# Reading a minibinder's interface with pig AWN

A tyrosine on a strand of AWN, a carbohydrate-binding protein from Sus scrofa, marks the site studied here. Facing it is a 64-residue minibinder with an N-terminal loop and two helices.

Target sequence: AWNRRSRSCGGVLRDPPGKIFNSDGPQKDCVWTIKVKPHFHVVLAIPPLNLSCGKEYVELLDGPPGSEIIGKICGGISLVFRSSSNIATIKYLRTSGQRASPFHIYYYADPEGPLQFPYFDRQTIIATEKNIP

Starting binder: NPFYKLPPGSPKQQEALKAFVDVIPEYMEKLKAAEEAGDEEGYEKAYKEFRRKLSELFVKYFLN

Co-folded model of the target and the binder:
């Protein structure tokens, strides 16, 4: 059902809105790429994470894998980010032997054009990432 | 741009971000329930209500 679209370690997700969910497994790196319709943007809404800083973190990328990294997060802050294109990527990384901490990140599609609801851009995310070593 | 009037990393900005993030689970559950029921009309209504709620929070933190 709804959660199966975002529950595994990575994948390409095309059915907003939804959430990605991290659970413990054999892989140390998980990569979710969220692709929405052309002329829409990806909004990521991230509650405070509770990862083991220094041993696991989430990278946020504005675009497909290999794109500009806009933030690294391990915990302590809430974030809302709107991608510049119709693609955003979330990468989870951990060191060998580290158990994966569970977390959720919400995503939804936002139409292109002027919007009157609040979201925070790349500068806000960078300024609030004090918990990333 | 009124989104940037709160200093990055400030307690007031984090309060606004938390308020936005905290409203999302309620609407994700409504959207999930409508999708599982095949209720297209209910899904569209919930999504519009969600966007309206985000706009209300914008007014609260950036225009008042």
């Amino acid at each position: 059902a709804w959660n199966r679209r975002s529950r595994s370690c990575g994948g390409v997700l095309r059915d907003p809105p939804g959430k990605i969910f991290n659970s413990d497994g054999p892989q140390k790196d998980c990569v979710w790429t969220i692709k929405v319709k052309p002329h829409f943007h990806v909004v990521l809404a991230i509650p405070p994470l509770n990862l083991s800083c220094g041993k696991e973190y989430v990278e946020l990328l504005d675009g497909p894998p290999g794109s500009e990294i806009i933030g690294k997060i391990c915990g302590g802050i809430s974030l809302v980010f709107r991608s510049s294109s119709n693609i955003a990527t979330i990468k989870y990384l951990r060191t060998s032997g580290q158990r994966a901490s569970p977390f959720h990140i919400y995503y939804y599609a936002d139409p292109e054009g002027p919007l009157q609801f609040p979201y925070f851009d790349r500068q806000t995310i960078i300024a609030t990432e004090k918990n990333i070593p | 741009n009124p989104f940037y009037k709160l200093p990055p990393g400030s307690p007031k900005q984090q309060e606004a971000l938390k308020a936005f993030v905290d409203v999302i689970p309620e609407y994700m559950e409504k959207l999930k329930a409508a999708e599982e029921a095949g209720d297209e009309e209910g899904y569209e209504k919930a999504y519009k209500e969600f966007r309206r709620k985000l706009s209300e929070l914008f007014v609260k933190y950036f225009l008042n």

That tyrosine, target Tyr108, initially meets binder Met28 and Phe50. All structures and changes in binding here come from computation, not experiment. Each mutant of the binder is compared with the parent sequence, meaning the best design so far.

## Mutant 1

Q: Loop residue Phe3 rests on target Pro118 and Tyr119, and Phe20 in helix 1 shares Pro118. What follows from Phe3→Ile and Phe20→Ile?

A: Predicted affinity is about the same, so the parent sequence stays. Ile3 only grazes target Phe120, while Ile20 meets target Val80. New contacts from binder Asn1 to target Pro118 may offset the missing rings.

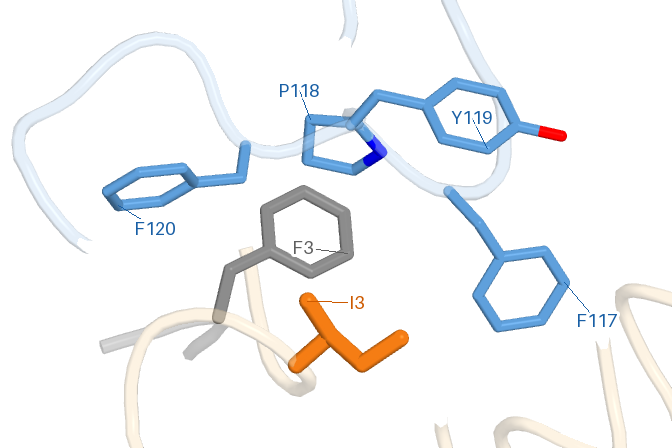
Phe3→Ile near target Pro118, Tyr119 and Phe120, with the old side chain gray, the new one orange and target residues blue. These views use one predicted model apiece and draw its polar contacts as dashes; the description keeps to bonds found in a majority of the models.

## Mutant 2

Q: Loop residue Pro8 touches target Ala127, Phe20 touches target Pro118, and Ser55 in helix 2 grazes target Phe117. How do Pro8→Val, Phe20→Tyr and Ser55→Tyr fare?

A: The predicted effect is neutral, and none is kept. Tyr20 hydrogen-bonds to target Tyr108 and Tyr119, but binder Tyr4 loses target Asp121, perhaps cancelling the gain.

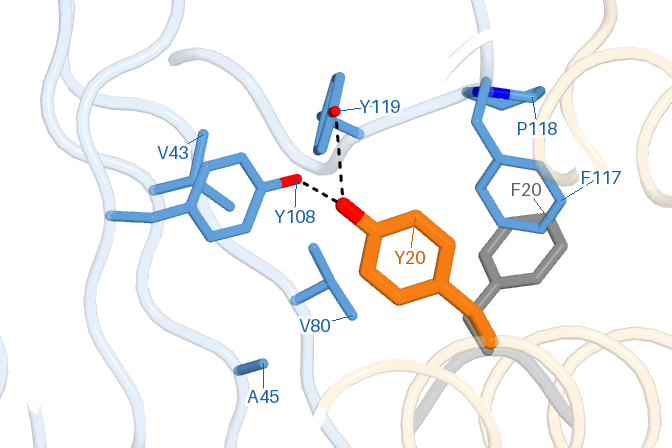
Phe20→Tyr among target Val80, Tyr108, Phe117 and Tyr119.

## Mutant 3

Q: Glu35 in helix 1 has no steady partner, while Ser55 and Phe58 in helix 2 lie by target Phe117 and Pro118, respectively. What do Glu35→Lys, Ser55→Arg and Phe58→Tyr do?

A: They are predicted to improve binding and enter the parent sequence. Lys35 hydrogen-bonds to the backbone of target Pro16, Arg55 brushes target Gln116, and Tyr58 keeps target Pro118. The lysine's new bond may help, although it is not tested alone.

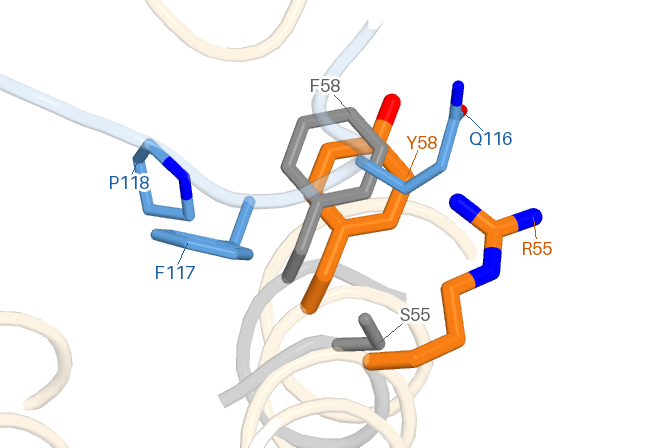
Phe58→Tyr and Ser55→Arg beside target Gln116, Phe117 and Pro118.

## Mutant 4

Q: In helix 1, Leu17 contacts target Ser78, Val80 and Phe120, and Met28 contacts target Pro17, Gly18 and Tyr106. Arg55 brushes target Gln116. What about Leu17→Tyr, Met28→Ile and Arg55→Ser?

A: The set is predicted to be harmless but is not retained. Tyr17 bonds to the backbone of target Tyr119 and Phe120, and Ile28 keeps the methionine's partners. Binder Phe20 loses target Pro118, suggesting an even trade.

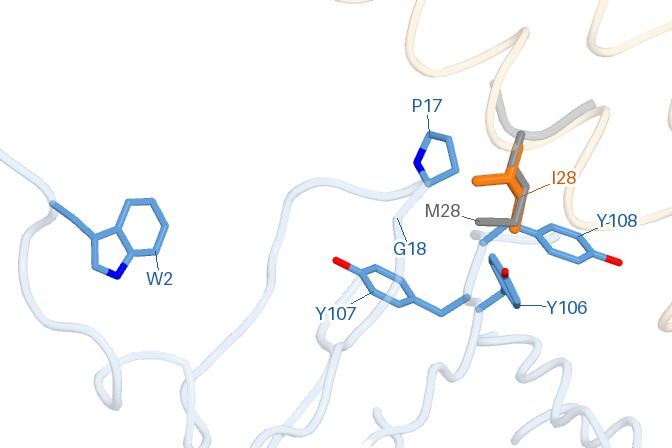
Met28→Ile near target Pro17, Gly18 and Tyr106.

## Mutant 5

Q: Phe3 touches target Pro118. In helix 1, Gln14 meets target Ile77 and Lys32 grazes target Pro17, while Tyr47 in helix 2 skims target Ala109 through Pro111. What comes of Phe3→Pro, Gln14→Arg, Lys32→Ala and Tyr47→Leu?

A: Predicted affinity decreases, and the parent sequence stands. The binder cannot be placed reliably, so contacts offer no explanation.

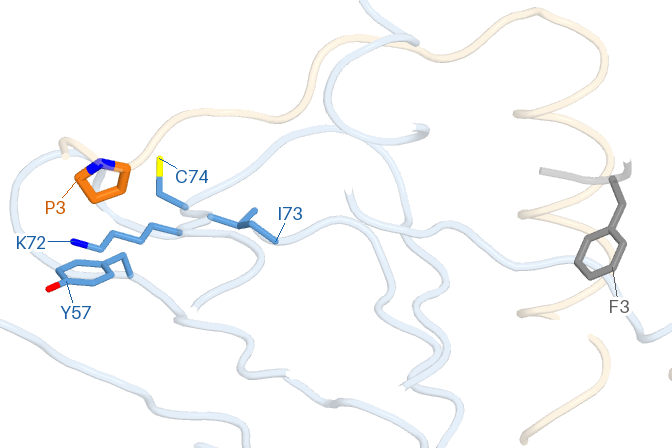
Phe3→Pro near target Tyr57, Lys72 and Cys74, with the old binder laid onto the new pose.

## Mutant 6

Q: Leu17 lies against target Ser78, Val80 and Phe120, and Met28 against target Pro17, Gly18 and Tyr106. Neighboring Glu29 lacks a steady partner. How do Leu17→Gln, Met28→Ile and Glu29→Pro fare?

A: They are predicted to impair binding and are dropped. Ile28 adds target Tyr108, Gln17 trades target Val80 for Leu79, and Pro29 makes no lasting contact. Proline lacks a backbone amide hydrogen, so it may disturb helix 1.

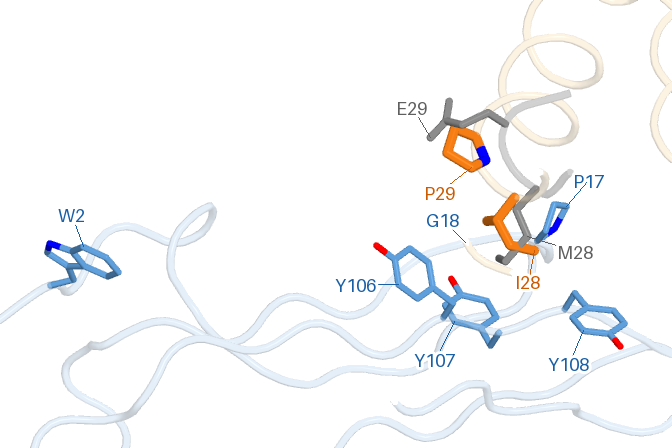
Met28→Ile and Glu29→Pro with target Pro17, Tyr106 and Tyr108.

## Mutant 7

Q: Pro25 in helix 1 touches target Tyr106, and Met28 meets target Pro17, Gly18 and Tyr106. What do Pro25→Ile and Met28→Ile do?

A: Predicted affinity increases greatly, giving a new parent sequence. Ile25 adds target Pro47, and Ile28 adds target Tyr107 and Tyr108. Earlier mutants with Ile28 show no gain, so replacing the proline plausibly matters, steadying the helix while extending nonpolar contact. The mutations may also cooperate.

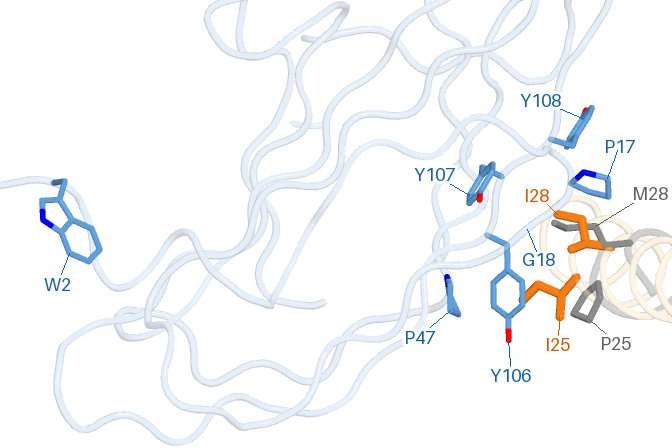
Met28→Ile and Pro25→Ile against target Pro17, Pro47, Tyr106 and Tyr108.

## Mutant 8

Q: Along helix 1, Gln14 meets target Ile77, Lys18 grazes target Ser78, and Lys32 touches target Pro17 and Gly18. What follows from Gln14→Val, Lys18→Thr and Lys32→Val?

A: Predicted binding hardly changes, and none is kept. Val14 and Thr18 retain the old partners, while Val32 touches target Trp2 and Pro17. Shorter side chains seem adequate here.

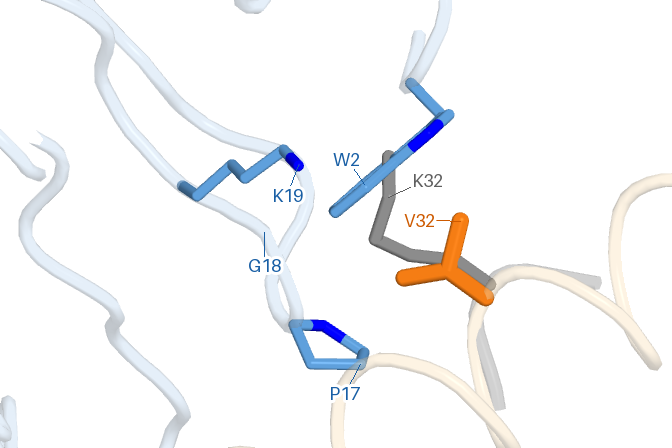
Lys32→Val beside target Trp2, Pro17 and Gly18.

## Mutant 9

Q: Phe3 rests on target Pro118, and Arg55 now on target Leu115. What is the effect of Phe3→Arg and Arg55→Lys?

A: The predicted effect is negative, so both are discarded. Neither new residue holds a steady contact, and binder Ile25 loses target Pro47. Reduced nonpolar packing may explain the decline.

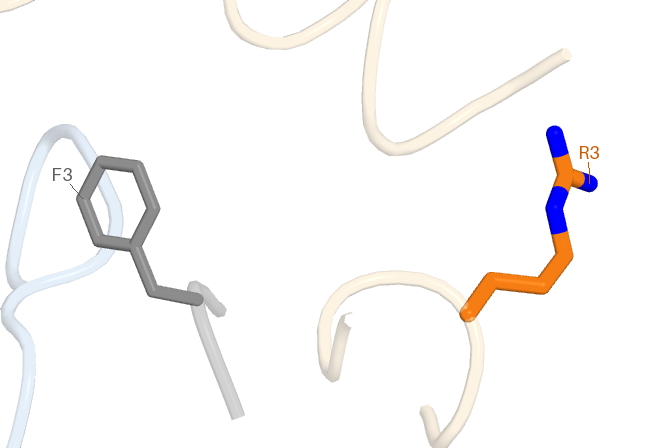
Phe3→Arg, with the old binder laid onto the new pose and no target residue close enough to draw.

## Mutant 10

Q: Gln14 touches target Ile77, Leu17 covers target Ser78, Val80 and Phe120, Lys35 bonds to target Asp15 and Pro16, and Tyr58 grazes target Phe117. How do Gln14→Arg, Leu17→Gln, Lys35→His and Tyr58→Phe fare?

A: Predicted affinity holds level, and the parent sequence remains. His35 loses the lysine's salt bridge and hydrogen bond. Possibly in compensation, Gln17 bonds to the backbone of target Val80, and Phe58 lies against target Phe117 and Tyr119.

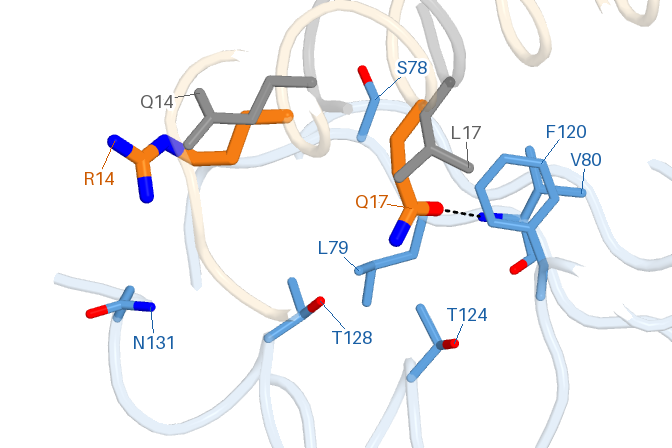
Leu17→Gln and Gln14→Arg near target Leu79, Val80, Phe120 and Asn131.

## Mutant 11

Q: Phe3 meets target Pro118, and Leu17 meets target Ser78, Val80 and Phe120. In helix 2, Tyr47 grazes target Pro111 and Phe50 touches target Tyr108. What comes of Phe3→Pro, Leu17→Gln, Tyr47→Leu and Phe50→Leu?

A: Together they are predicted to boost binding, and all join the parent sequence. The binder shifts, with Pro3 reaching target Gly54 and Tyr57, Gln17 bonding to the backbone of target Val80, and both leucines contacting target Tyr108. Smaller side chains may let helix 2 settle against that ring, though no mutation is isolated.

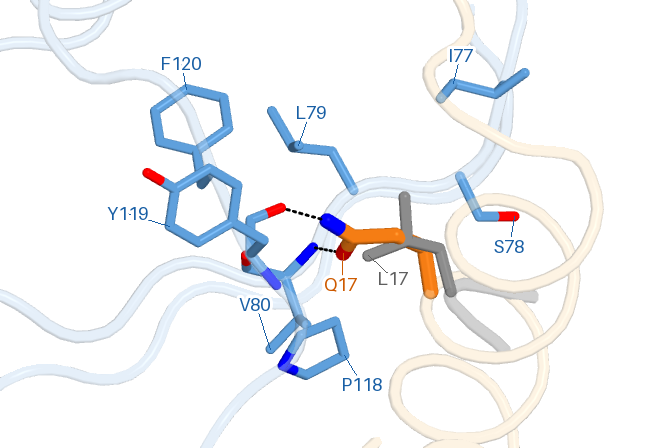
Leu17→Gln among target Ser78, Leu79, Val80 and Pro118.

## Mutant 12

Q: Loop residue Pro7 grazes target Ile77, and Ile24 in helix 1 meets target Ala45 and Tyr108. In helix 2, Arg51 forms a salt bridge with target Asp110, and Tyr58 touches target Gln116 and Phe117. What about Pro7→Ala, Ile24→Tyr, Arg51→Tyr and Tyr58→Phe?

A: The set is predicted to be harmful and is dropped. Tyr51 hydrogen-bonds to target Asp110 but cannot pair charges, and Tyr24 reaches target Val43 and Val80 as the pose moves. Lost charge or added bulk could be responsible.

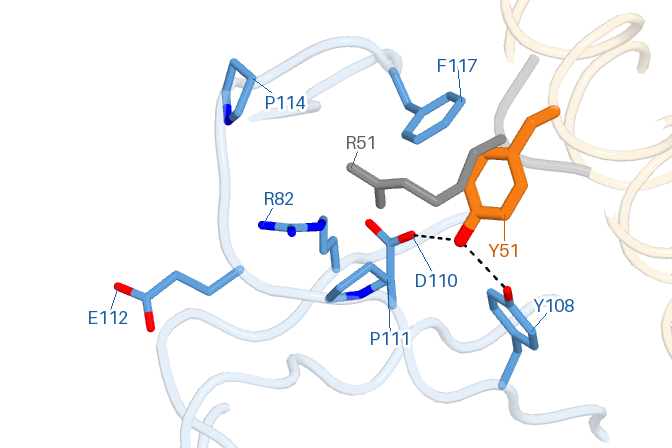
Arg51→Tyr near target Tyr108, Asp110 and Phe117.

## Mutant 13

Q: Loop residue Tyr4 touches target Lys72, Ile126 and Ala127 and pairs backbones with target Cys74. Ile24 meets target Ala45 and Tyr108, and Tyr58 meets target Gln116 and Phe117. What do Tyr4→Phe, Ile24→Phe and Tyr58→Phe do?

A: Predicted affinity decreases sharply, leaving the parent sequence in place. Phe24 gains neighbors, but Phe4 moves to target Tyr119, and binder Leu6 leaves target Ile73 and Leu79. A ring at position 24 may push the binder out of register.

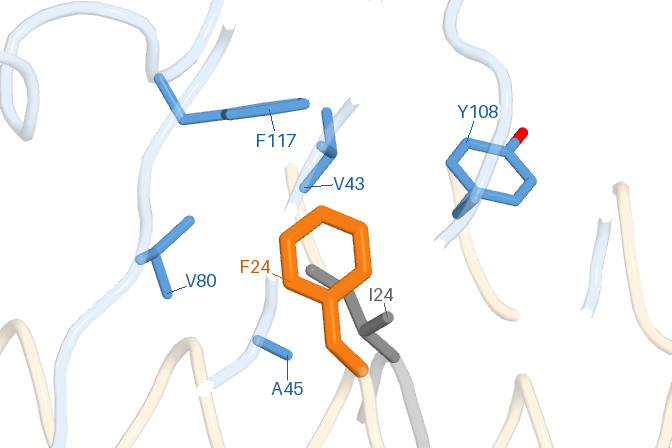
Ile24→Phe among target Val43, Ala45, Val80, Tyr108 and Phe117.

## Mutant 14

Q: Loop residue Lys5 touches target Gly75, and Gln17 bonds to the backbone of target Val80. How do Lys5→Tyr and Gln17→Tyr fare?

A: The predicted effect is neutral, and neither is kept. In a shifted pose, Tyr5 lies along target Tyr57 and Lys72 through Cys74, while Tyr17 hydrogen-bonds to target Glu129. The new contacts apparently just replace the old.

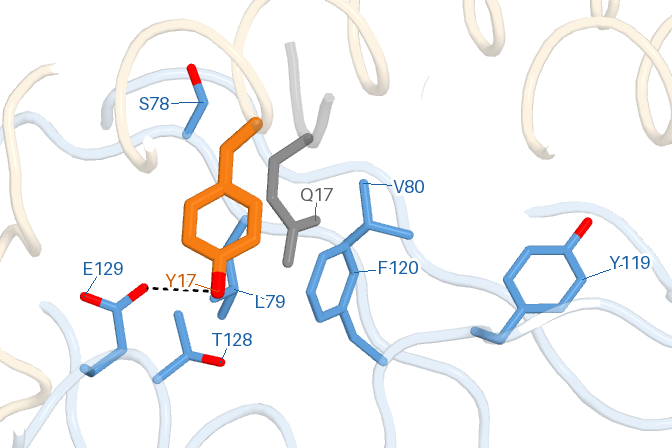
Gln17→Tyr near target Ser78, Phe120, Thr128 and Glu129.

## Mutant 15

Q: Arg55 brushes target Leu115, while Tyr58 rests on target Gln116 and Phe117. What follows from Arg55→Phe and Tyr58→Phe?

A: This pair is predicted to diminish binding and is discarded. Phe55 takes target Phe117 and Phe58 moves to target Pro118. The binder shifts and loses loop contacts with target Tyr57, Ile73 and Cys74, which may outweigh the new aromatic packing.

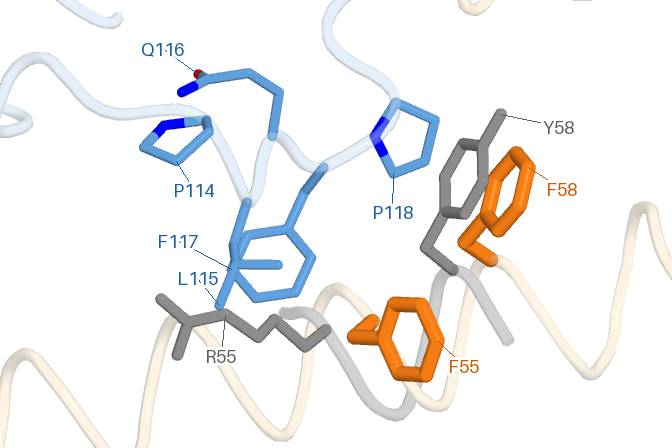
Tyr58→Phe and Arg55→Phe beside target Leu115 through Pro118.

## Mutant 16

Q: Gln14 touches target Ile77, while Gln17 touches target Ser78, Leu79 and Pro118 and bonds to target Val80. What about Gln14→Arg and Gln17→Glu?

A: They are predicted to be harmless, but the parent sequence stays. Arg14 only grazes target Ile77, and Glu17 keeps a bond to the Val80 backbone despite a shifted pose. Both positions appear tolerant of charge.

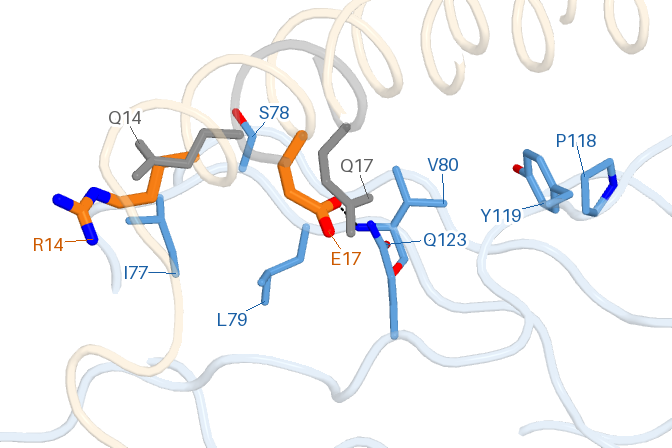
Gln17→Glu and Gln14→Arg near target Ile77 through Val80.

## Mutant 17

Q: Pro3 touches target Gly54 and Tyr57, and Arg55 brushes target Leu115. Arg51 pairs with target Asp110 and bonds to the backbone of target Pro111, Gly113 and Pro114. What comes of Pro3→Asn, Arg51→Leu and Arg55→Ile?

A: The predicted effect is strongly negative, and none is kept. Asn3 relocates to target Ile132, while Leu51 and Ile55 meet target Phe117. Leucine's side chain cannot replace the arginine's polar bonds, which is probably part of the cost.

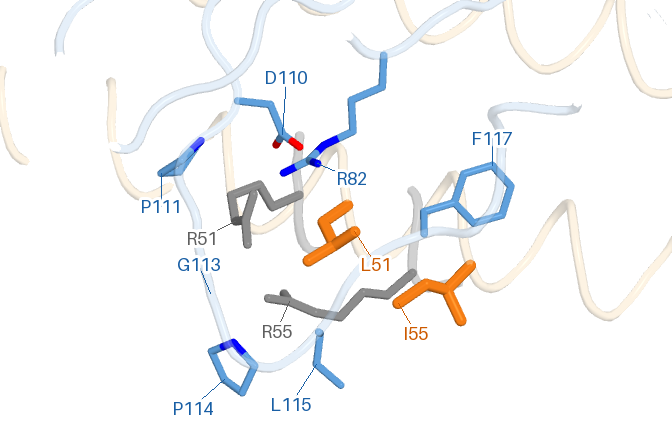
Arg51→Leu and Arg55→Ile near target Asp110, Leu115 and Phe117.

## Mutant 18

Q: Terminal Asn1 grazes target Lys72, Glu29 has no steady partner, Arg51 holds the target's Asp110 loop, and Arg55 brushes target Leu115. How do Asn1→Thr, Glu29→Thr, Arg51→Trp and Arg55→Phe fare?

A: They are predicted to impair binding and are dropped. The pose shifts, both new rings contact target Phe117 and Pro118, and Trp51 bonds to the backbone of target Leu115 and Gln116. This seemingly fails to repay the lost salt bridge.

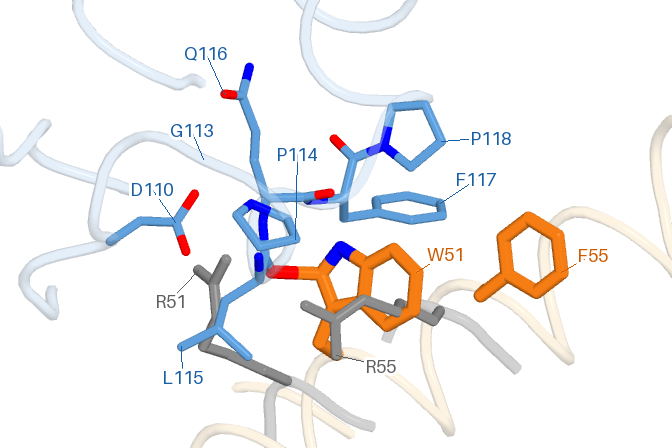
Arg51→Trp and Arg55→Phe beside target Asp110 and Leu115 through Pro118.

## Mutant 19

Q: Pro7 grazes target Ile77, Gln13 in helix 1 touches target Tyr119, Arg51 holds the target's Asp110 loop, and Tyr58 meets target Gln116 and Phe117. What do Pro7→Ala, Gln13→Phe, Arg51→Lys and Tyr58→Phe do?

A: Predicted affinity is essentially unchanged, and the parent sequence stands. In a shifted pose, Phe13 adds target Thr124, while Lys51 loses the backbone bonds but keeps the salt bridge. Set against the uncharged replacements, this suggests that positive charge matters at position 51.

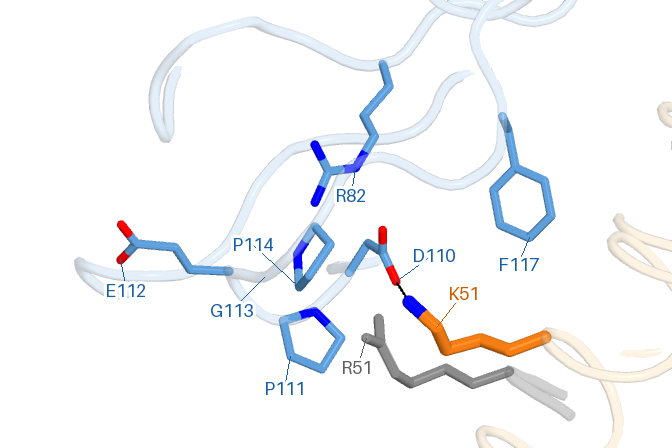
Arg51→Lys near target Arg82, Asp110 and Pro111.

## What the target wants from a binder

The best design overall is mutant 11, which also carries the mutations of mutants 3 and 7. It is predicted to bind far better than the start.

Final sequence: NPPYKLPPGSPKQQEAQKAFVDVIIEYIEKLKAAKEAGDEEGYEKALKELRRKLRELYVKYFLN

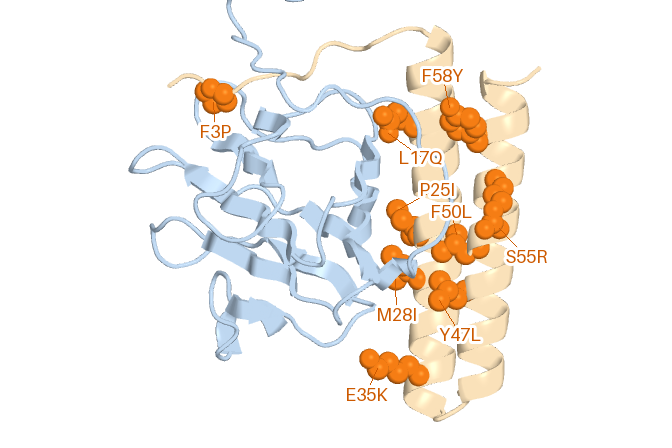
The final complex, with the target pale blue, the binder pale orange and side chains that differ from the start as orange spheres.

The predictions favor aliphatic side chains facing the target's strands: binder Ile24, Ile25, Ile28, Leu47 and Leu50 gather around target Tyr106 and Tyr108. Beside them, the rings of binder Phe20, Tyr58 and Phe62 cover the target loop at Phe117 and Pro118.

They also favor arginine or lysine at binder position 51, opposite target Asp110. Binder Lys35, pairing with target Asp15, and binder Gln17, bonding to the backbone of target Val80, look more replaceable, and position 14 accepts varied side chains.

The predictions disfavor proline at binder positions 25 and 29, rings at 24 and uncharged residues at 51. In the final pose, large nonpolar residues at 55 also fare poorly. Each of these preferences is inferred from mutations made in combination.